User: The target is a bacterial blue (type 1) copper domain-containing protein.

Target sequence: MKFTTDRIEVTAGTTVRWTNNDQLQHTVTATDGSWDSGLINPGGSWTHTFTQPGEYSFHCTPHPFMKGVVVVRQP

Starting minibinder: DEVEINLRLYVRNVEEGSPRELITSGKWMVRDFPILRRLGVSEERMREFLEVVREVRKQLVEKAKVEKNPRLRRKMRKYARELRRVLNQ

The two are predicted to dock like this:
């Protein structure tokens, strides 16, 4: 089980918008606890701007098999 | 710059879940099912959801057989039964 896109590669300074096009509530929650969207309702979205290079694993709290990673590279 | 990512629950080659992940998934999917029914989602969307249910139930059954912690084992078996009821509707 996975998000539609489970690997996101961006450069530092990029804003990622997660849009919930499903009929169920989801979260995008950093596995290390550094960020958490809370519940995103159907049709809603949540944004986070990645300023530091690194790899940031995340998951959906209600559906923990939905996992992904944001890979942030230097510009 | 902004990158947009769409969220949707679906099945693909599924990693093995821990007992706690499987229990959490089971709890939420028991709640998810009546929500999807009340919304009248397409047959295709319901089929996609039930594939996830089936996979989670399969893992709950398999892992309960070897789980040493009796409280976790009991919960895994509970949600395996509840998900079976979802699949049988």
């Amino acid at each position: 089980m996975k998000f539609t896109t489970d690997r996101i590669e961006v450069t530092a300074g990029t804003t990622v918008r997660w849009t919930n096009n499903d009929q169920l509530q989801h979260t995008v929650t950093a596995t290390d606890g550094s960020w958490d969207s809370g519940l995103i309702n159907p049709g809603g979205s949540w944004t986070h701007t990645f300023t530091q290079p690194g790899e940031y694993s995340f998951h959906c709290t209600p559906h923990p098999f939905m996992k992904g990673v944001v890979v942030v590279r230097q510009p | 710059d902004e990158v947009e990512i769409n969220l949707r629950l679906y099945v693909r080659n599924v990693e093995e879940g821990s007992p706690r992940e499987l229990i959490t998934s089971g709890k939420w999917m028991v709640r998810d099912f009546p929500i999807l029914r009340r919304l009248g989602v397409s047959e295709e969307r319901m089929r996609e959801f039930l594939e996830v249910v089936r996979e989670v139930r399969k893992q709950l059954v398999e892992k309960a057989k070897v789980e040493k912690n009796p409280r976790l084992r009991r919960k895994m078996r509970k949600y395996a039964r509840e998900l079976r009821r979802v699949l049988n509707q």

All structures and binding changes here are computed predictions, not laboratory measurements. How does the binder mutation E2D fare?

Expert: It ties with the starting design in silico, so the start remains the incumbent. In the binder's first strand, E2 lies against target R17 and forms a salt bridge with it. The shorter aspartate loses this pairing and only grazes target T15, suggesting the bridge is dispensable.

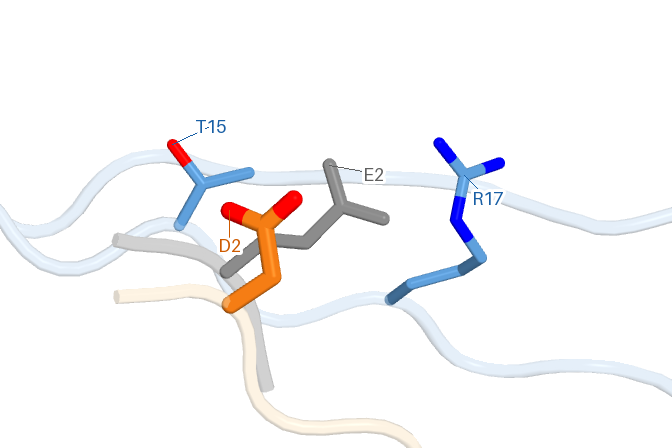
E2D beside target T15 and R17, with the old side chain gray, the new one orange and target residues blue. Throughout, dashed lines are the polar contacts of just the one model drawn; a bond that most other predictions lack is treated as absent in the text.

User: What about N13G with R45E?

Expert: This candidate is expected to be a weaker binder, and it cannot be placed reliably. Binder loop residue N13 has no stable contact, but R45, in the second helix, pairs with target D22 and hydrogen-bonds to target Q23. Glutamate may repel that aspartate, though glycine could also loosen the loop.

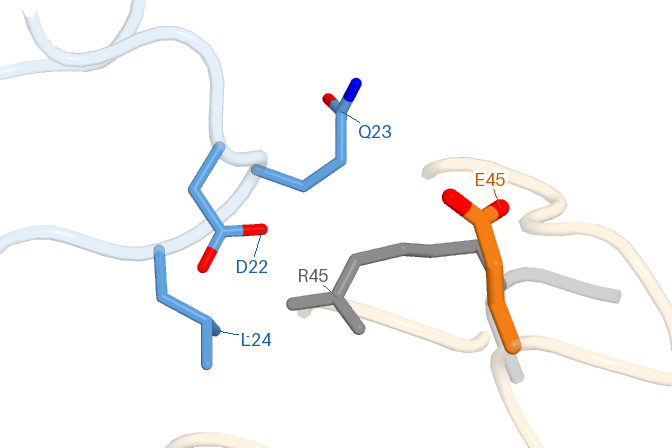
R45E with target D22, Q23 and L24.

User: And K75R?

Expert: Predicted binding is essentially unchanged, and the incumbent stays. The mutation preserves a positive charge in the third helix, where neither side chain steadily touches the target.

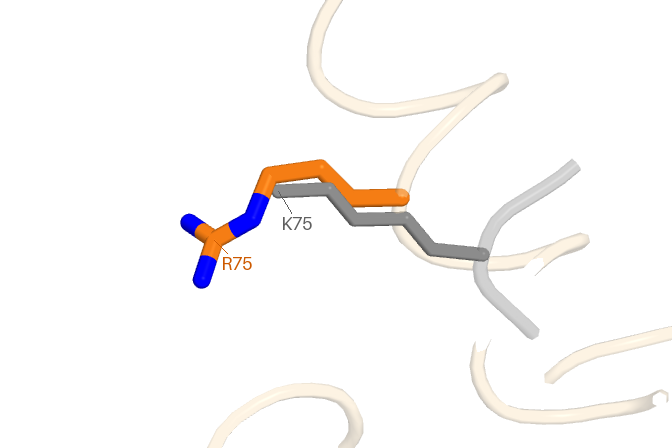
K75R, with no target residue near enough to show.

User: What does I5E do?

Expert: It matches the incumbent in silico and is not kept. Like isoleucine, glutamate rests against target T5, I8 and W18 and maintains backbone hydrogen bonds with target R17 and T19. An added hydrogen bond to target T5 may offset the cost of a charge among nonpolar neighbors.

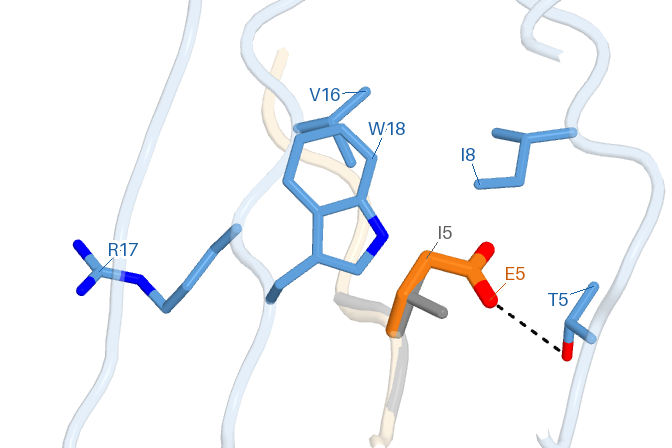
I5E among target T5, I8, V16, R17 and W18.

User: How about R12N and S25W together?

Expert: The pair underperforms badly in silico, with no dependable binding arrangement. In the incumbent, loop residue R12 sits near the like-charged target K2, and S25, in the first helix, meets target F65. Tryptophan may be too bulky there, but its effect cannot be separated from that of R12N.

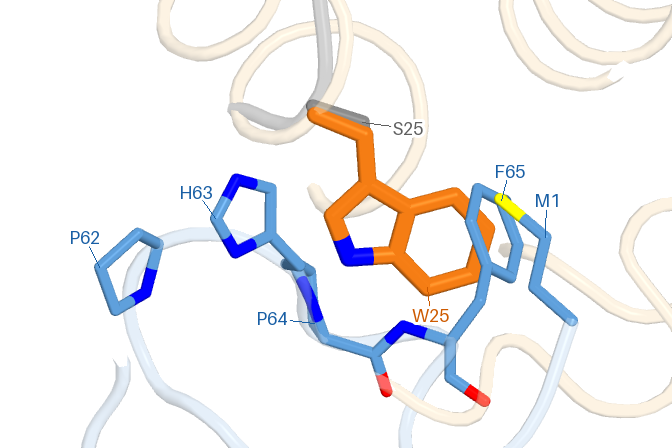
S25W overlaid on the incumbent's pose, with target M1 and P62 through F65.

User: What happens with E2W, R8Y and S25L?

Expert: A much weaker binder is expected. The mutations remove the charge that pairs with target R17, replace a loop arginine that skims the target, and enlarge the side chain beside target F65. Crowding at binder position 25 is again plausible, but the pose is too uncertain to assign a cause.

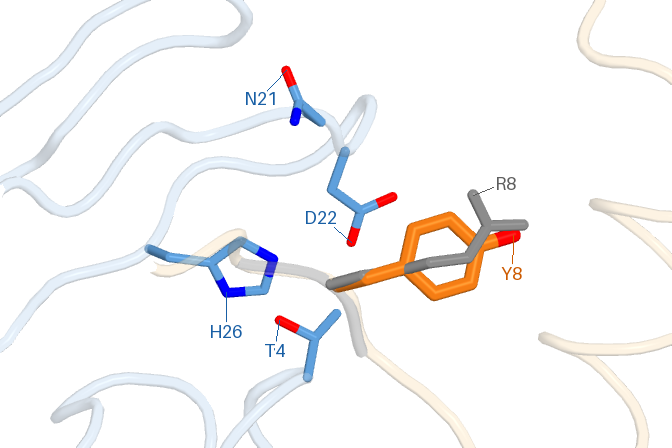
R8Y with target T4, N21, D22 and H26.

User: And G17F alone?

Expert: It underperforms in silico. This loop glycine just brushes target F65, and with phenylalanine the binder's placement becomes uncertain. The loop may need glycine's flexibility or small size.

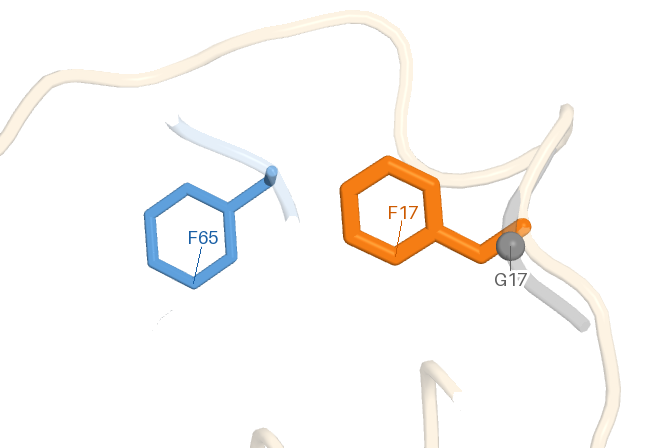
G17F near target F65.

User: What about N6H, L7A and T24I?

Expert: Together they come out level in silico, leaving the incumbent in place. Binder N6 hydrogen-bonds to target N21, and binder L7 nestles among target F3, W18, H26 and V28; their replacements merely graze target T19. Binder position 24 still meets target P64. New contacts, including binder I5 with target V16, might compensate, but do not clearly explain the tie.

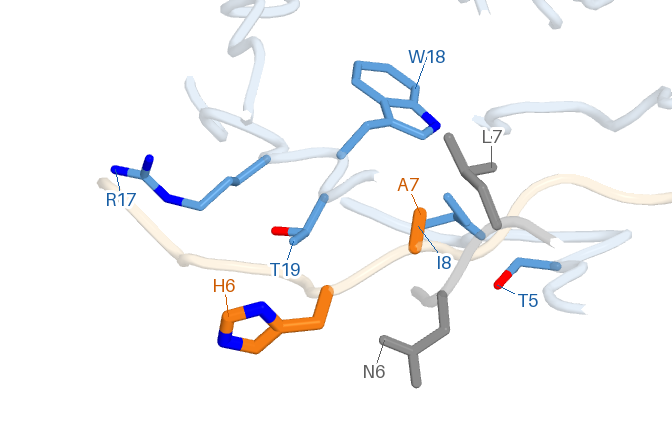
L7A and N6H, with the old binder overlaid on the new pose, near target T5, I8, R17, W18 and T19.

User: How does R12K compare?

Expert: No real change in binding is predicted, so it is not adopted. Lysine lies against target M1 and K2, but still puts a positive charge beside the latter.

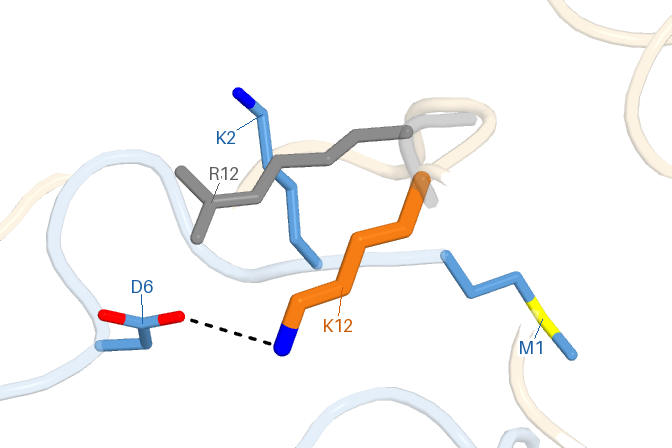
R12K with target M1, K2 and D6.

User: And L22A with R45Y?

Expert: This candidate outperforms in silico and becomes the incumbent. Alanine gives up the first-helix leucine's contact with target F65, which binder V14 now touches. Tyrosine trades the salt bridge to target D22 for a hydrogen bond and lies against target D22 and Q23. Its ring may fit that loop better, though neither mutation is tested alone.

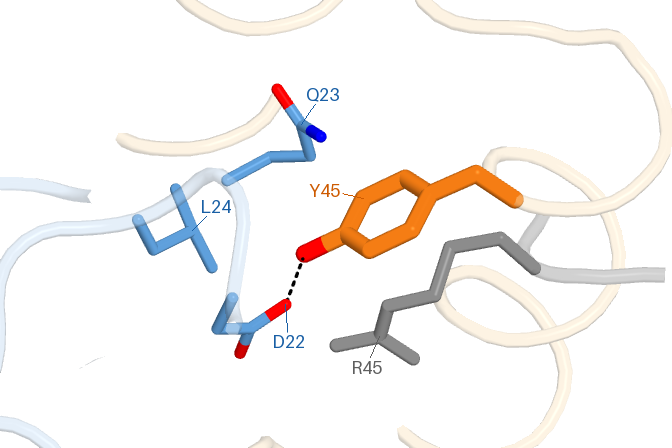
R45Y with target D22, Q23 and L24.

User: What does L7A do by itself on this incumbent?

Expert: It is expected to weaken binding. Alanine keeps the strand's backbone pairing and still touches target F3 and H26, but no longer reaches target W18 or V28. Nearby, binder L9 loses its hold on target D22 and H63. Leucine probably fills this patch better, although the earlier tie suggests the cost depends on context.

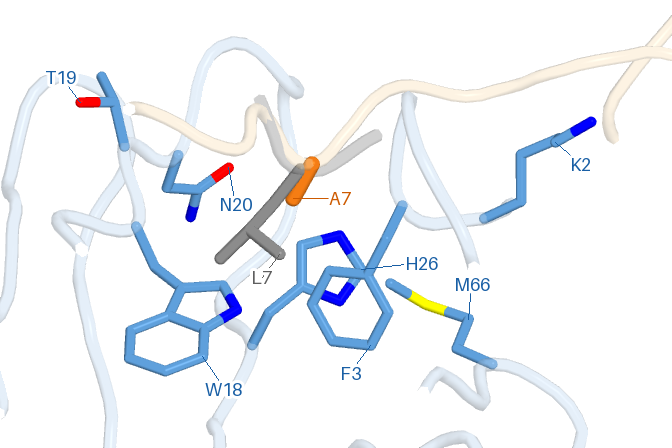
L7A with surrounding target residues, including F3, W18 and H26.

User: What about I5V?

Expert: A stronger binder is expected, and the mutation is carried forward. Valine retains the backbone bonds and the contacts with target I8 and W18, losing only the one with target V16. A compact, strand-favoring side chain may sit more comfortably, but the contacts alone do not explain the gain.

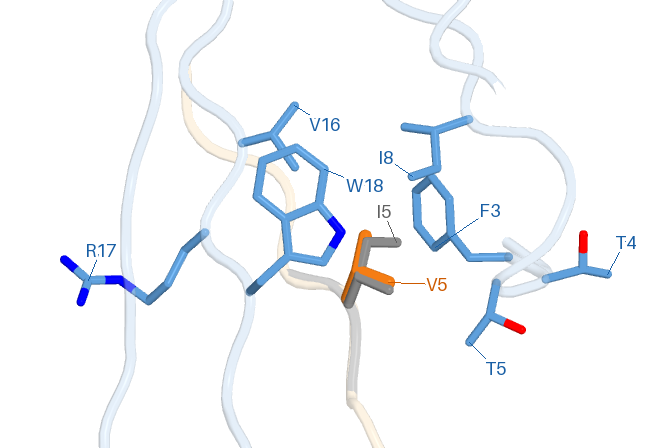
I5V with nearby target residues, including I8, V16 and W18.

User: And Y10K?

Expert: It underperforms the incumbent in silico. Binder loop residue Y10 now rests on target M66 and hydrogen-bonds to the backbone of target K67. Lysine makes no lasting contact, presumably because it lacks the ring and hydroxyl.

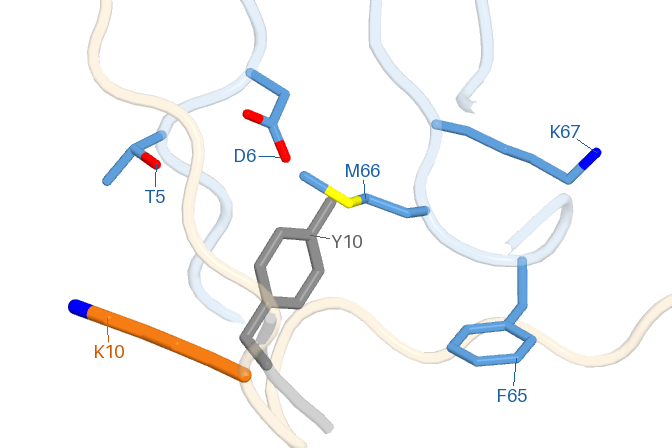
Y10K with target T5, D6, F65, M66 and K67.

User: How do Y10R, R12A and V66T fare?

Expert: This combination is expected to be a weaker binder. Arginine loses the tyrosine's contacts, and alanine removes the hydrogen bond to target T5 and salt bridge to target D6 that binder R12 now makes. Binder position 66, in the second helix, has no stable contact either way, so the loop mutations are the likelier causes.

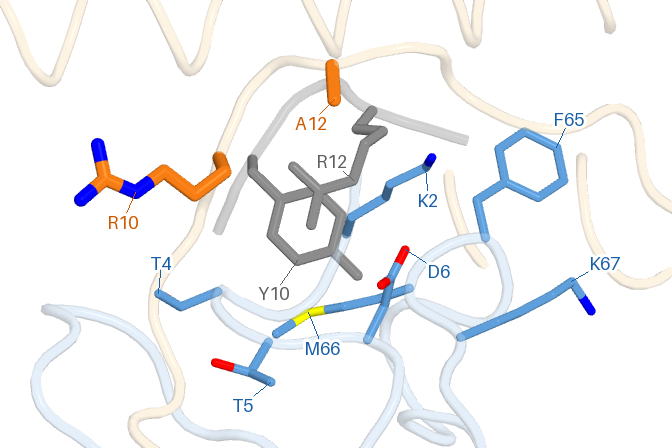
Y10R and R12A with target residues including T5, D6, M66 and K67.

User: What about E2D, R8Y and N13M?

Expert: In silico, they underperform by a wide margin. Aspartate loses the bridge to target R17, tyrosine meets target N21 instead of D22, and methionine abandons the asparagine's contact with target F65. Since E2D alone is neutral in the starting design, the loop mutations seem more likely responsible.

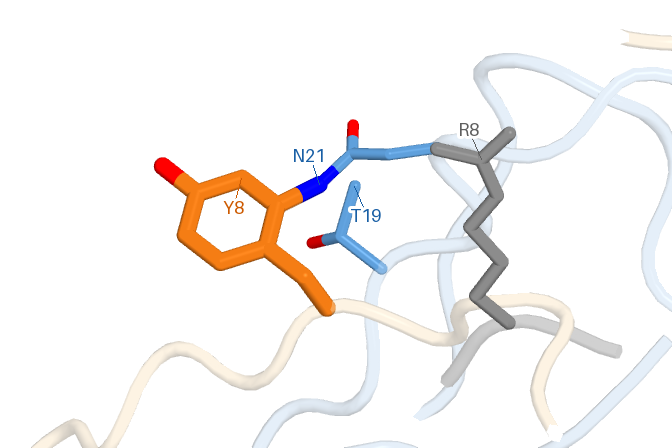
R8Y, with the old binder overlaid on the new pose, beside target T19 and N21.

User: And A22L, K27I and M29L?

Expert: This candidate outperforms the incumbent in silico and replaces it. All three mutations lie in the first helix. Restored L22 meets target F65 again, while binder I27 and L29 make no steady target contact. Binder Y10 also gains a hydrogen bond to the backbone of target F65. Better coverage of that ring or a steadier helix could contribute, but the effects are not separated.

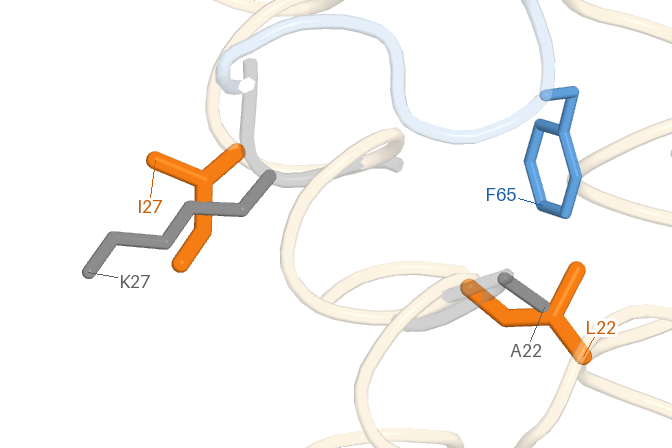
A22L and K27I with target F65.

User: Which design ranks highest overall, and what does this target want?

Expert: That last candidate does, and it is expected to be a much stronger binder than the start. It carries I5V, K27I, M29L and R45Y.

Final sequence: DEVEVNLRLYVRNVEEGSPRELITSGIWLVRDFPILRRLGVSEEYMREFLEVVREVRKQLVEKAKVEKNPRLRRKMRKYARELRRVLNQ

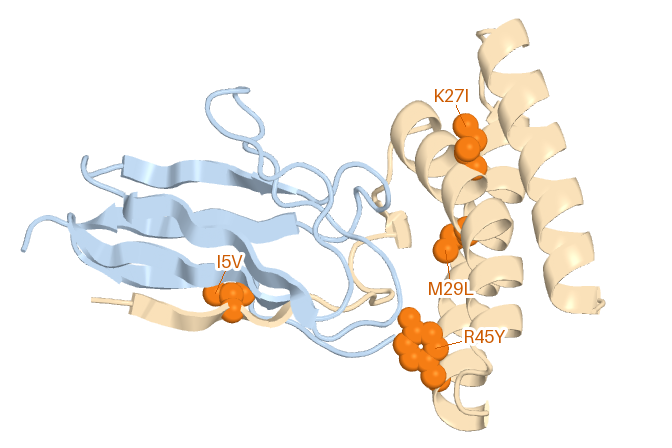
The final complex, with the target pale blue, the binder pale orange and side chains that differ from the start as orange spheres.

The predictions favor a binder strand whose backbone pairs with target T15, R17, T19 and N21, with compact V5 and larger, nonpolar L7 beside target W18. In the following binder loop, they favor aromatic Y10 against target F65 and M66, with positive R12 near target D6, and R8 and N13 retained.

The favored helices bring binder L22 and small S25 against target F65, nonpolar L36 and F49 against target L24, and Y45, a ring that can hydrogen-bond, against target D22 and Q23. These helix preferences rest on modelled contacts or combined mutations.

On the binder, the predictions argue against shrinking L7, replacing Y10 with a positive residue or putting phenylalanine at G17. Less certainly, they also disfavor bulk at position 25, tyrosine at 8 and a negative charge at 45.